Fitting an antibody to a THUMP domain-containing protein

A protein surface that mixes charged and nonpolar groups poses a chemical problem: a binder has to cover the greasy parts while compensating the polar groups for the water they lose. The site considered here, on a THUMP domain-containing protein from Nitrospirota, is such a surface, built from helices, strands and loops. The binder is an antibody Fv. Nothing was measured in the laboratory, so all structures and effects on binding are a model's predictions.

Target: METMLDSWNILATAKERDQRHLVRLLKRFGDFRWTRFLGVLIGRVEDHEAFFAQLQRHEEDEPGFLHPLAKLVPIEQTFAFTVDTFPVRLKEAVLGYAERIDSGSFYVRIERRGGAGEIHSQQLEQELDRTVCDALRARGETPSVDFKNPDLIVAVETIGEECGIGVLPRALRMRYPFVRVP

Starting design: VH: QVQLVQSGAEVKKPGASVKVSCKASGYTFTVHTINWVRQATGQGLEWMGGMFGSGLLYGYAQKFQGRVTMTTNTAISTAYMELSSLRSEDTAVYYCVRTDQKPVNNRLTYFFDPWGQGTLVTVSS VL: QSVLTQPPSASGTPGQRVTISCSGSSSNIGRLYVSWYQQLPGTAPKLLIYSNNKRPSGVPDRFSGSKSGTSASLAIGGLQSEDEADYYCAAQDISSVSSMVFGGGTRLTVL

Structure prediction before any mutation:
Amino acid sequence: METMLDSWNILATAKERDQRHLVRLLKRFGDFRWTRFLGVLIGRVEDHEAFFAQLQRHEEDEPGFLHPLAKLVPIEQTFAFTVDTFPVRLKEAVLGYAERIDSGSFYVRIERRGGAGEIHSQQLEQELDRTVCDALRARGETPSVDFKNPDLIVAVETIGEECGIGVLPRALRMRYPFVRVP
Amino acid sequence: QVQLVQSGAEVKKPGASVKVSCKASGYTFTVHTINWVRQATGQGLEWMGGMFGSGLLYGYAQKFQGRVTMTTNTAISTAYMELSSLRSEDTAVYYCVRTDQKPVNNRLTYFFDPWGQGTLVTVSS
Amino acid sequence: QSVLTQPPSASGTPGQRVTISCSGSSSNIGRLYVSWYQQLPGTAPKLLIYSNNKRPSGVPDRFSGSKSGTSASLAIGGLQSEDEADYYCAAQDISSVSSMVFGGGTRLTVL
Repeated sequence: METMLDSWNILATAKERDQRHLVRLLKRFGDFRWTRFLGVLIGRVEDHEAFFAQLQRHEEDEPGFLHPLAKLVPIEQTFAFTVDTFPVRLKEAVLGYAERIDSGSFYVRIERRGGAGEIHSQQLEQELDRTVCDALRARGETPSVDFKNPDLIVAVETIGEECGIGVLPRALRMRYPFVRVP
Repeated sequence: QVQLVQSGAEVKKPGASVKVSCKASGYTFTVHTINWVRQATGQGLEWMGGMFGSGLLYGYAQKFQGRVTMTTNTAISTAYMELSSLRSEDTAVYYCVRTDQKPVNNRLTYFFDPWGQGTLVTVSS
Repeated sequence: QSVLTQPPSASGTPGQRVTISCSGSSSNIGRLYVSWYQQLPGTAPKLLIYSNNKRPSGVPDRFSGSKSGTSASLAIGGLQSEDEADYYCAAQDISSVSSMVFGGGTRLTVL
């Protein structure tokens, strides 16, 4: 059986050290496990939209149901890296999303766990936004960076030496407020 | 379809430079990388370096650092590799090749497809 | 020395099944995916297998790939004379800035 690190498609964070409660809650809907990072879980669900809809229905039926949940990030693709290879591997992976941005608004958000002092997330976010814009503009597109209400957020989540990438379209973020980046 | 077409064979003397071109078609050039891989007669494949089609450097192999320069011209979807201070051991076929990618169970996987037809560079005294 | 290790040669007769091994490490084949390339005499390499065991369109199903631990294998069933070529394995390596690391190649002779 493939390990969770090779097949995870969702990341969850807990509020205020609530991860035991969060794990218990989320295991009702999919396979979820703790990571070595406090308050951070990874998991696998069969269908992202169905999962989000079920959670939202439970919260609507019983306000406070999602209390231990800080955020959920759907993950489409994962890769392994070292500190030295991360910038190049990430640029290559993020450029795979260029067609989904096209002439829309976007930004790249990195949530780093591990590699402190060696991975400079804000600097890399800026480089990635610029890299995507340059690639799209070179083929005649007019993308823009918008930190407030973009068409698409490219979410980058690391767990030590594993990186997950997902996208958060405006419609998804509006429909499911717990699907977000900080 | 997706195609890489390279410039023709070159004959050079030691100490000279060579610049090989690689014209891409059939895909979005600026969002993929183009790699340069060489092969001496009867030898294996050797990665030299690569560029994102947008002109951003992917990297150079340490062995060629200082002698190789890779560039792109996005307006004509063309990549270039220039190797300077040529020696007889630089005699080889030089290939350009695109890195393509597909996910398998969420894991990104990478492979080389397509390859250019190759450019023979002969360095002789 | 190549990063990935392949036998330098292999042989078989038409109709036989031949396998070509590719040995790596936990930083490449063990954690990442393998691709295989066929190089017919006088031609450029051509993608034969990607993502360990996937065939691109136009590659016959008698070519198959597999991996176990830090090793990969290319199998060629129903061997034909046109399969006489050099075969290279390749993988990414998590610790290398190189786009790919290669095996040294295996020359397959069809007897």

Numbering runs sequentially along each chain and follows no antibody scheme. Binder residues carry the label VH or VL, and unlabelled residues belong to the target. Each trial mutates the parent, meaning the best design so far, and is compared with it.

Trial 1 makes VH Y58D, and this binder is a weaker predicted hit than the parent. The CDR-H2 tyrosine rests against V88 and hydrogen bonds to R89. Aspartate still reaches V88, but it loses the hydrogen bond and puts a negative charge near E92. The lost bond and the repulsion probably both count against it, and the tyrosine stays.

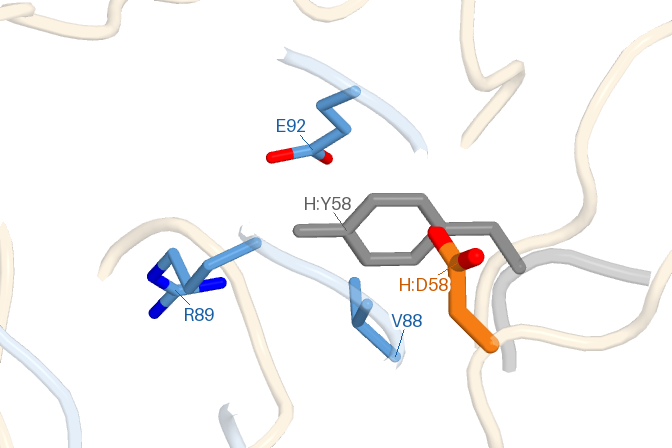
VH Y58D beside V88, R89 and E92, with the old side chain gray, the new one orange and target residues blue. Here and below, any dashes link polar atoms that lie close in one sampled model; a bond that most other predictions lack is treated as absent in the text.

Trial 2 is VH R107K, which our model suggests has little effect on recognition of the target. The CDR-H3 arginine forms salt bridges with D6 and E162 and lies against T78 and F79. Lysine keeps the bridge to E162 and now touches D6 and bonds to its backbone, while the contacts with T78 and F79 go, as does the bridge from VL R31 to E162. Keeping a positive charge between the acidic residues may be what makes the exchange tolerable. With no gain, the parent stands.

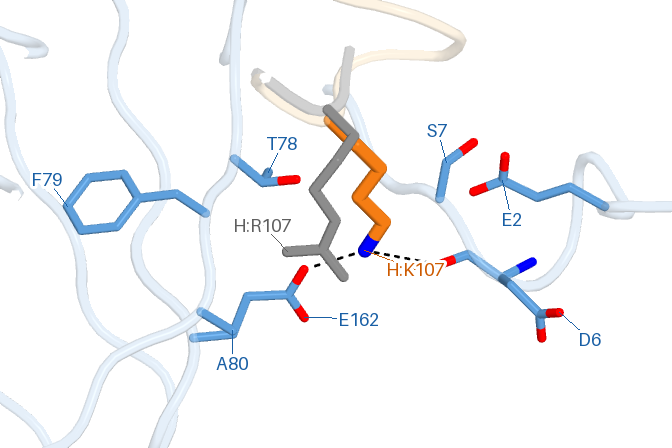
VH R107K among target residues including D6, T78, F79 and E162.

In trial 3, if you make VH V31M, VH F52W, VH R107I and VL S98R, predicted binding goes down sharply. The model cannot place this variant reliably, so there are no new contacts to read. In the parent, VH F52 fits against K91, E92 and L95, and VH R107 pairs with acidic residues, while the other mutated positions only graze the target. A bulkier ring or the lost charge could be responsible, but the mutations cannot be judged separately. None is kept.

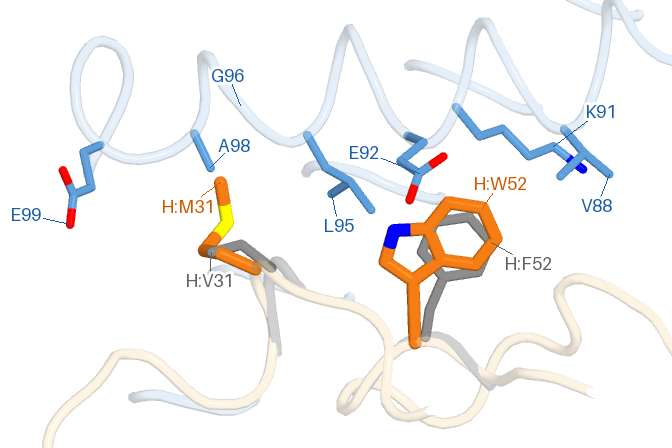
VH F52W and VH V31M, with the variant laid onto the parent's pose, near K91, E92, L95 and A98.

Trial 4 combines VH Y58L, VH L108F, VH Y110L and VL V97L, a variant expected to lose affinity. Leucine at VH 58 keeps V88 but cannot hydrogen bond to R89 through its side chain, and leucine at VH 110 hardly reaches E92. VH F108 preserves the old contacts, including a backbone bond with T78, and adds E92. VL L97 remains peripheral, and VL I94 loses its backbone bond to T82. The set is dropped. As in trial 1, a poorer result accompanies the loss of VH Y58, although here the cause is not isolated.

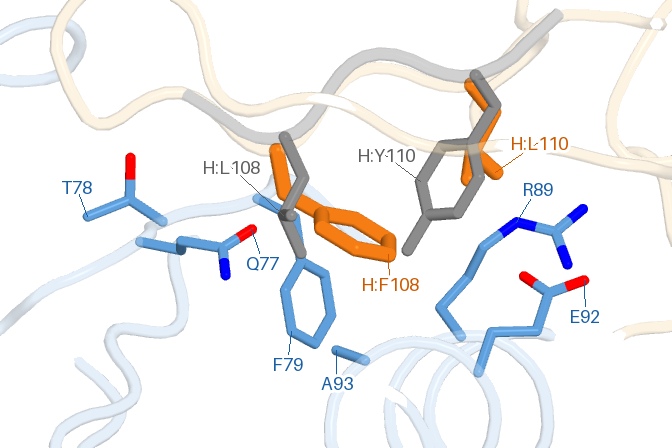
VH L108F and VH Y110L with Q77, T78, F79, E92 and A93.

Trial 5 puts VH S54R, VH L56T, VH N105Q and VL S95G in the binder: likely a poorer binder than the parent, by prediction. Arginine at VH 54 trades serine's contact with A135 for a hydrogen bond to T131 and a salt bridge with D134, but it also approaches the positive K91. Threonine at VH 56 largely gives up leucine's contact with that lysine. The other mutations stay at the fringe, and VL I94 again loses its bond to T82. A new salt bridge evidently does not guarantee a net gain, and the parent is retained.

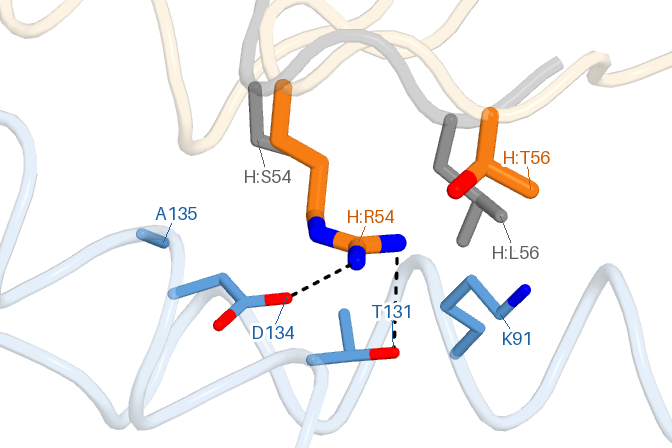
VH S54R and VH L56T near K91, T131, D134 and A135.

Trial 6 is VL S95Q, and against the target this variant performs on par with the parent in the model. Both side chains only brush T82 and T85 from CDR-L3, so glutamine's extra length appears to find no partner. Serine stays.

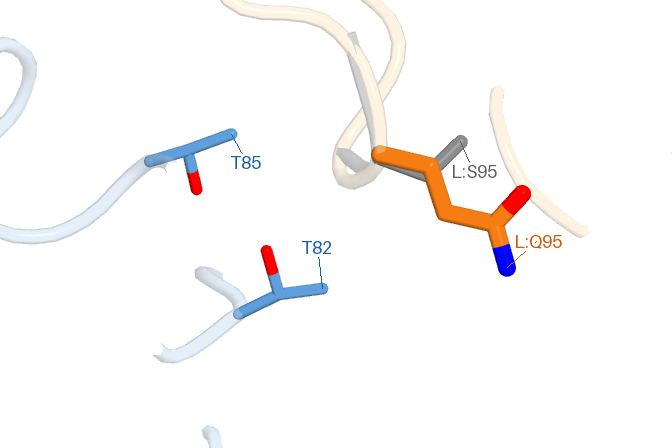
VL S95Q beside T82 and T85.

Trial 7 gives a binder with VH T33R, VH N106R, VL Q92W and VL V97S, a far weaker predicted hit than the parent. VH R33 gains a salt bridge with E92. At VH 106, however, arginine keeps the backbone pairing with T78 but loses asparagine's hydrogen bonds to the backbones of W8 and I75, a job that plausibly suits a short amide. Neither new VL residue holds a steady contact. Elsewhere, VH F52 loses K91, VH Y58 its bond to R89, and VL R31 its bridge to E162. The damage is too widespread to assign to one mutation, and all are discarded.

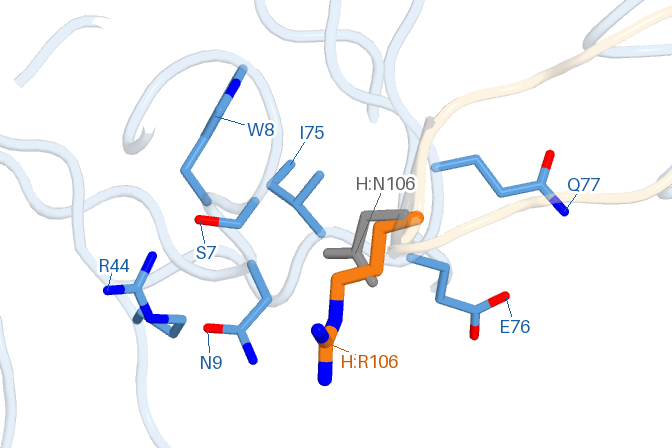
VH N106R among target residues including W8, N9, I75 and E76.

Trial 8 is VH S54F, which our model suggests enhances recognition of the target. Where serine touches only A135, the phenyl ring spreads across T131, D134 and A135 on a helix, and nearby VH F52 gains contact with V88. The ring probably helps by burying more surface, since even polar residues offer carbon atoms to lean on. Unlike the arginine of trial 5, it also brings no charge toward K91. This variant becomes the parent.

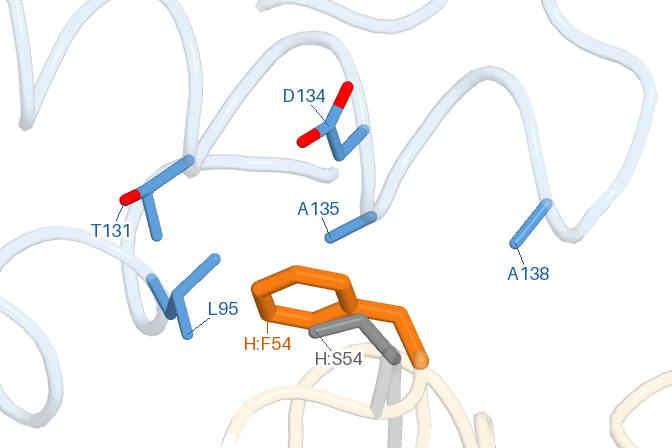
VH S54F with L95, T131, D134, A135 and A138.

In trial 9, if you make VH P103V, predicted binding goes up. The CDR-H3 proline scarcely meets Q77, whereas valine settles against it, and VH R107 gains a hydrogen bond to T78. The branched side chain may fill the space better, or removing proline's ring may let the loop adjust to the target strand. The mutation is carried forward.

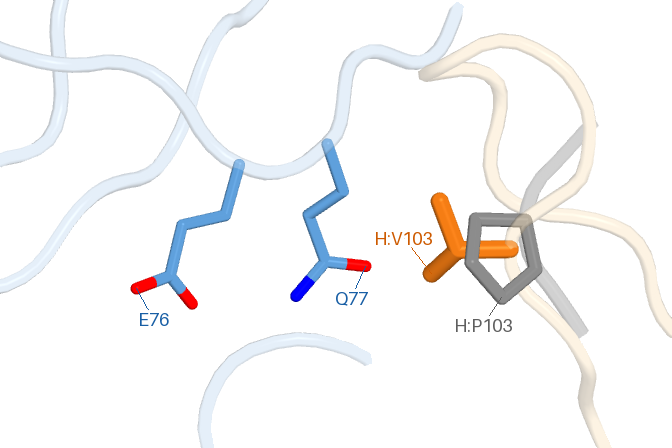
VH P103V beside E76 and Q77.

Trial 10 combines VH Y58R, VH R107L, VL R31N and VL S98Y, a variant expected to lose a great deal of affinity. The antibody is modelled in a different pose, with VH R58 bridging to E46 near the like-charged R44, and VL Y98 against E49 and L172. The mutations remove the arginines that pair with E162 and the tyrosine that bonds to R89, which plausibly undermines the original fit. The fresh contacts belong to this other pose and are no evidence of improvement. The parent stays.

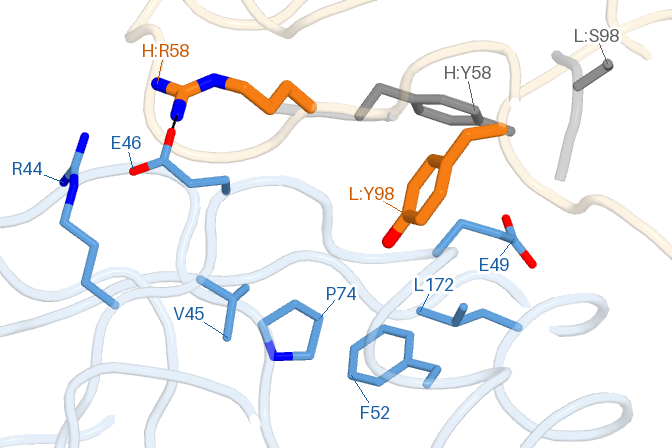
VH Y58R and VL S98Y, with the parent laid onto the new pose, near R44, E46, E49 and L172.

Trial 11 puts VL S95N in the binder: predicted to be about on par with the parent. Asparagine, like serine, only skims the surface around T82. Elsewhere VH V31 gains contact with A98 while VL I94 loses F81. Together with trial 6, this suggests that an amide adds little at VL 95, and it is not adopted.

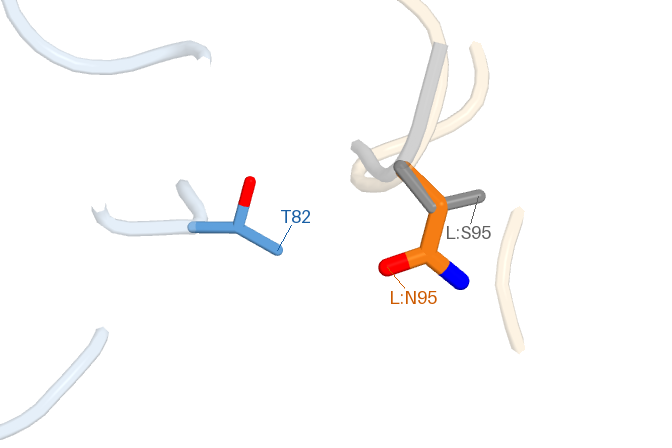
VL S95N beside T82.

Trial 12 makes VH V31I, VH Q101R, VL I94L and VL V97P, and against the target this variant performs better than the parent in the model. Isoleucine at VH 31 reaches E99, where valine had only glancing contacts. Arginine at VH 101 replaces a marginal glutamine and hydrogen bonds to the backbones of E92 and A93, while VH Y58 gains a bond to E92. VL L94 lies against A80 and F81, giving up packing with T82 but keeping its backbone bonds to T82 and T85. VL P97 only grazes R89. The added hydrogen bonds are an attractive explanation, but no mutation is tested alone, and all four pass into the new parent together.

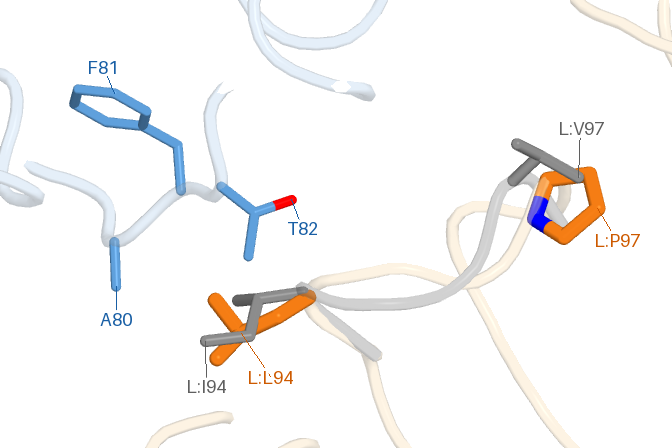
VL I94L and VL V97P with A80, F81 and T82.

Trial 13 makes VH N105S, and this binder is a predicted hit comparable to the parent. Either residue makes only passing contact with D6 and S7. Although it adjoins the closely engaged VH N106, this side chain seems to contribute little, and the parent is unchanged.

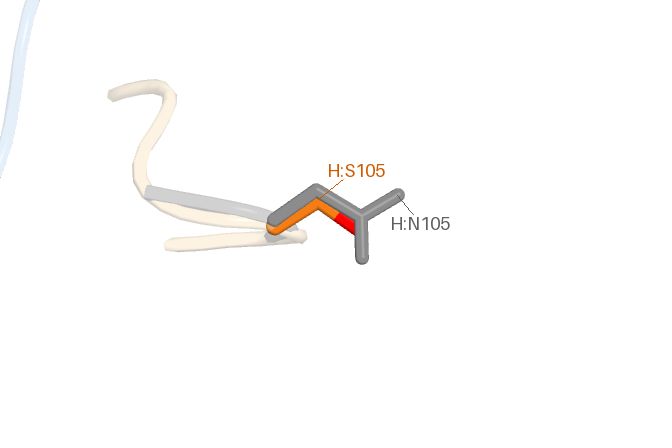
VH N105S, with no target residue close enough to be drawn.

Trial 14 is VH Y110T, which our model suggests leaves recognition of the target about the same. Threonine gives up tyrosine's contact with E92. In addition, VH Y58 loses its hydrogen bonds to R89 and E92, and VH L108 loses Q77. The contacts do not explain why these losses cost so little. The mutation is not kept.

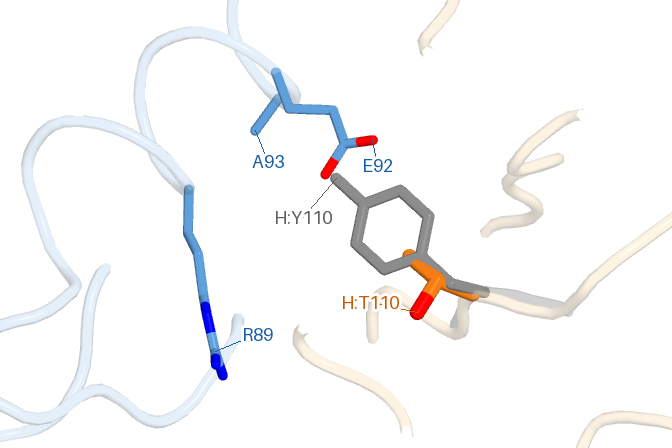
VH Y110T near R89, E92 and A93.

The best design overall is that of trial 12, which carries VH V31I, VH S54F, VH Q101R, VH P103V, VL I94L and VL V97P. It is predicted to be a far better binder than the starting design, and its interface is modelled with confidence.

Final design: VH: QVQLVQSGAEVKKPGASVKVSCKASGYTFTIHTINWVRQATGQGLEWMGGMFGFGLLYGYAQKFQGRVTMTTNTAISTAYMELSSLRSEDTAVYYCVRTDRKVVNNRLTYFFDPWGQGTLVTVSS VL: QSVLTQPPSASGTPGQRVTISCSGSSSNIGRLYVSWYQQLPGTAPKLLIYSNNKRPSGVPDRFSGSKSGTSASLAIGGLQSEDEADYYCAAQDLSSPSSMVFGGGTRLTVL

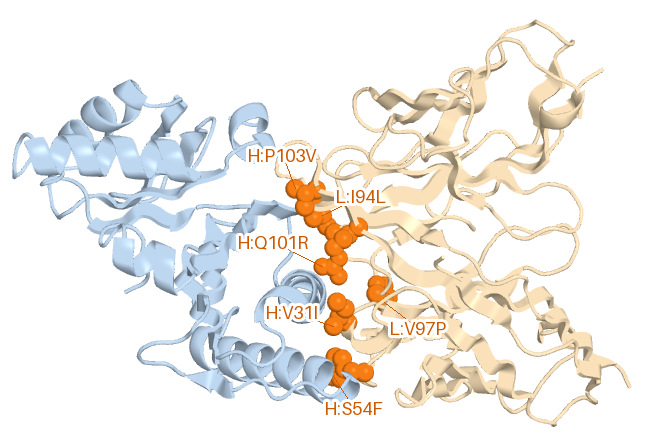
The final complex, with the target pale blue, the binder pale orange and the side chains that differ from the start as orange spheres.

Against this target, the predictions favor a CDR-H3 that follows the strand around T78, with VH N106 and VH L108 pairing to its backbone. The favored side chains are a short amide at VH 106, valine at VH 103 against Q77, and a positive residue at VH 107, where arginine and lysine fare alike. VL R31 also pairs with E162, and the CDR-L3 backbone bonds to T82, T85 and R89.

On the helices, the predictions favor aromatic residues in CDR-H2: VH F52 against V88, K91, E92 and L95, VH F54 across T131, D134 and A135, and VH Y58 beside V88 and R89. Trial 14 cautions that this tyrosine's value may not lie in its hydrogen bonds alone. VH I31 and VH R101 add helix contacts, although they are supported only as part of a group.

The changes to avoid are an acid at VH 58 near E92 and, on the less direct evidence of combined mutations, removing the positive partners of E162 or replacing the amide at VH 106. The polar substitutions tried singly at VL 95, VH 105 and VH 110 bring no predicted gain. The clearest single gains come from nonpolar side chains that turn a light contact into a fuller one while leaving the surrounding polar network in place.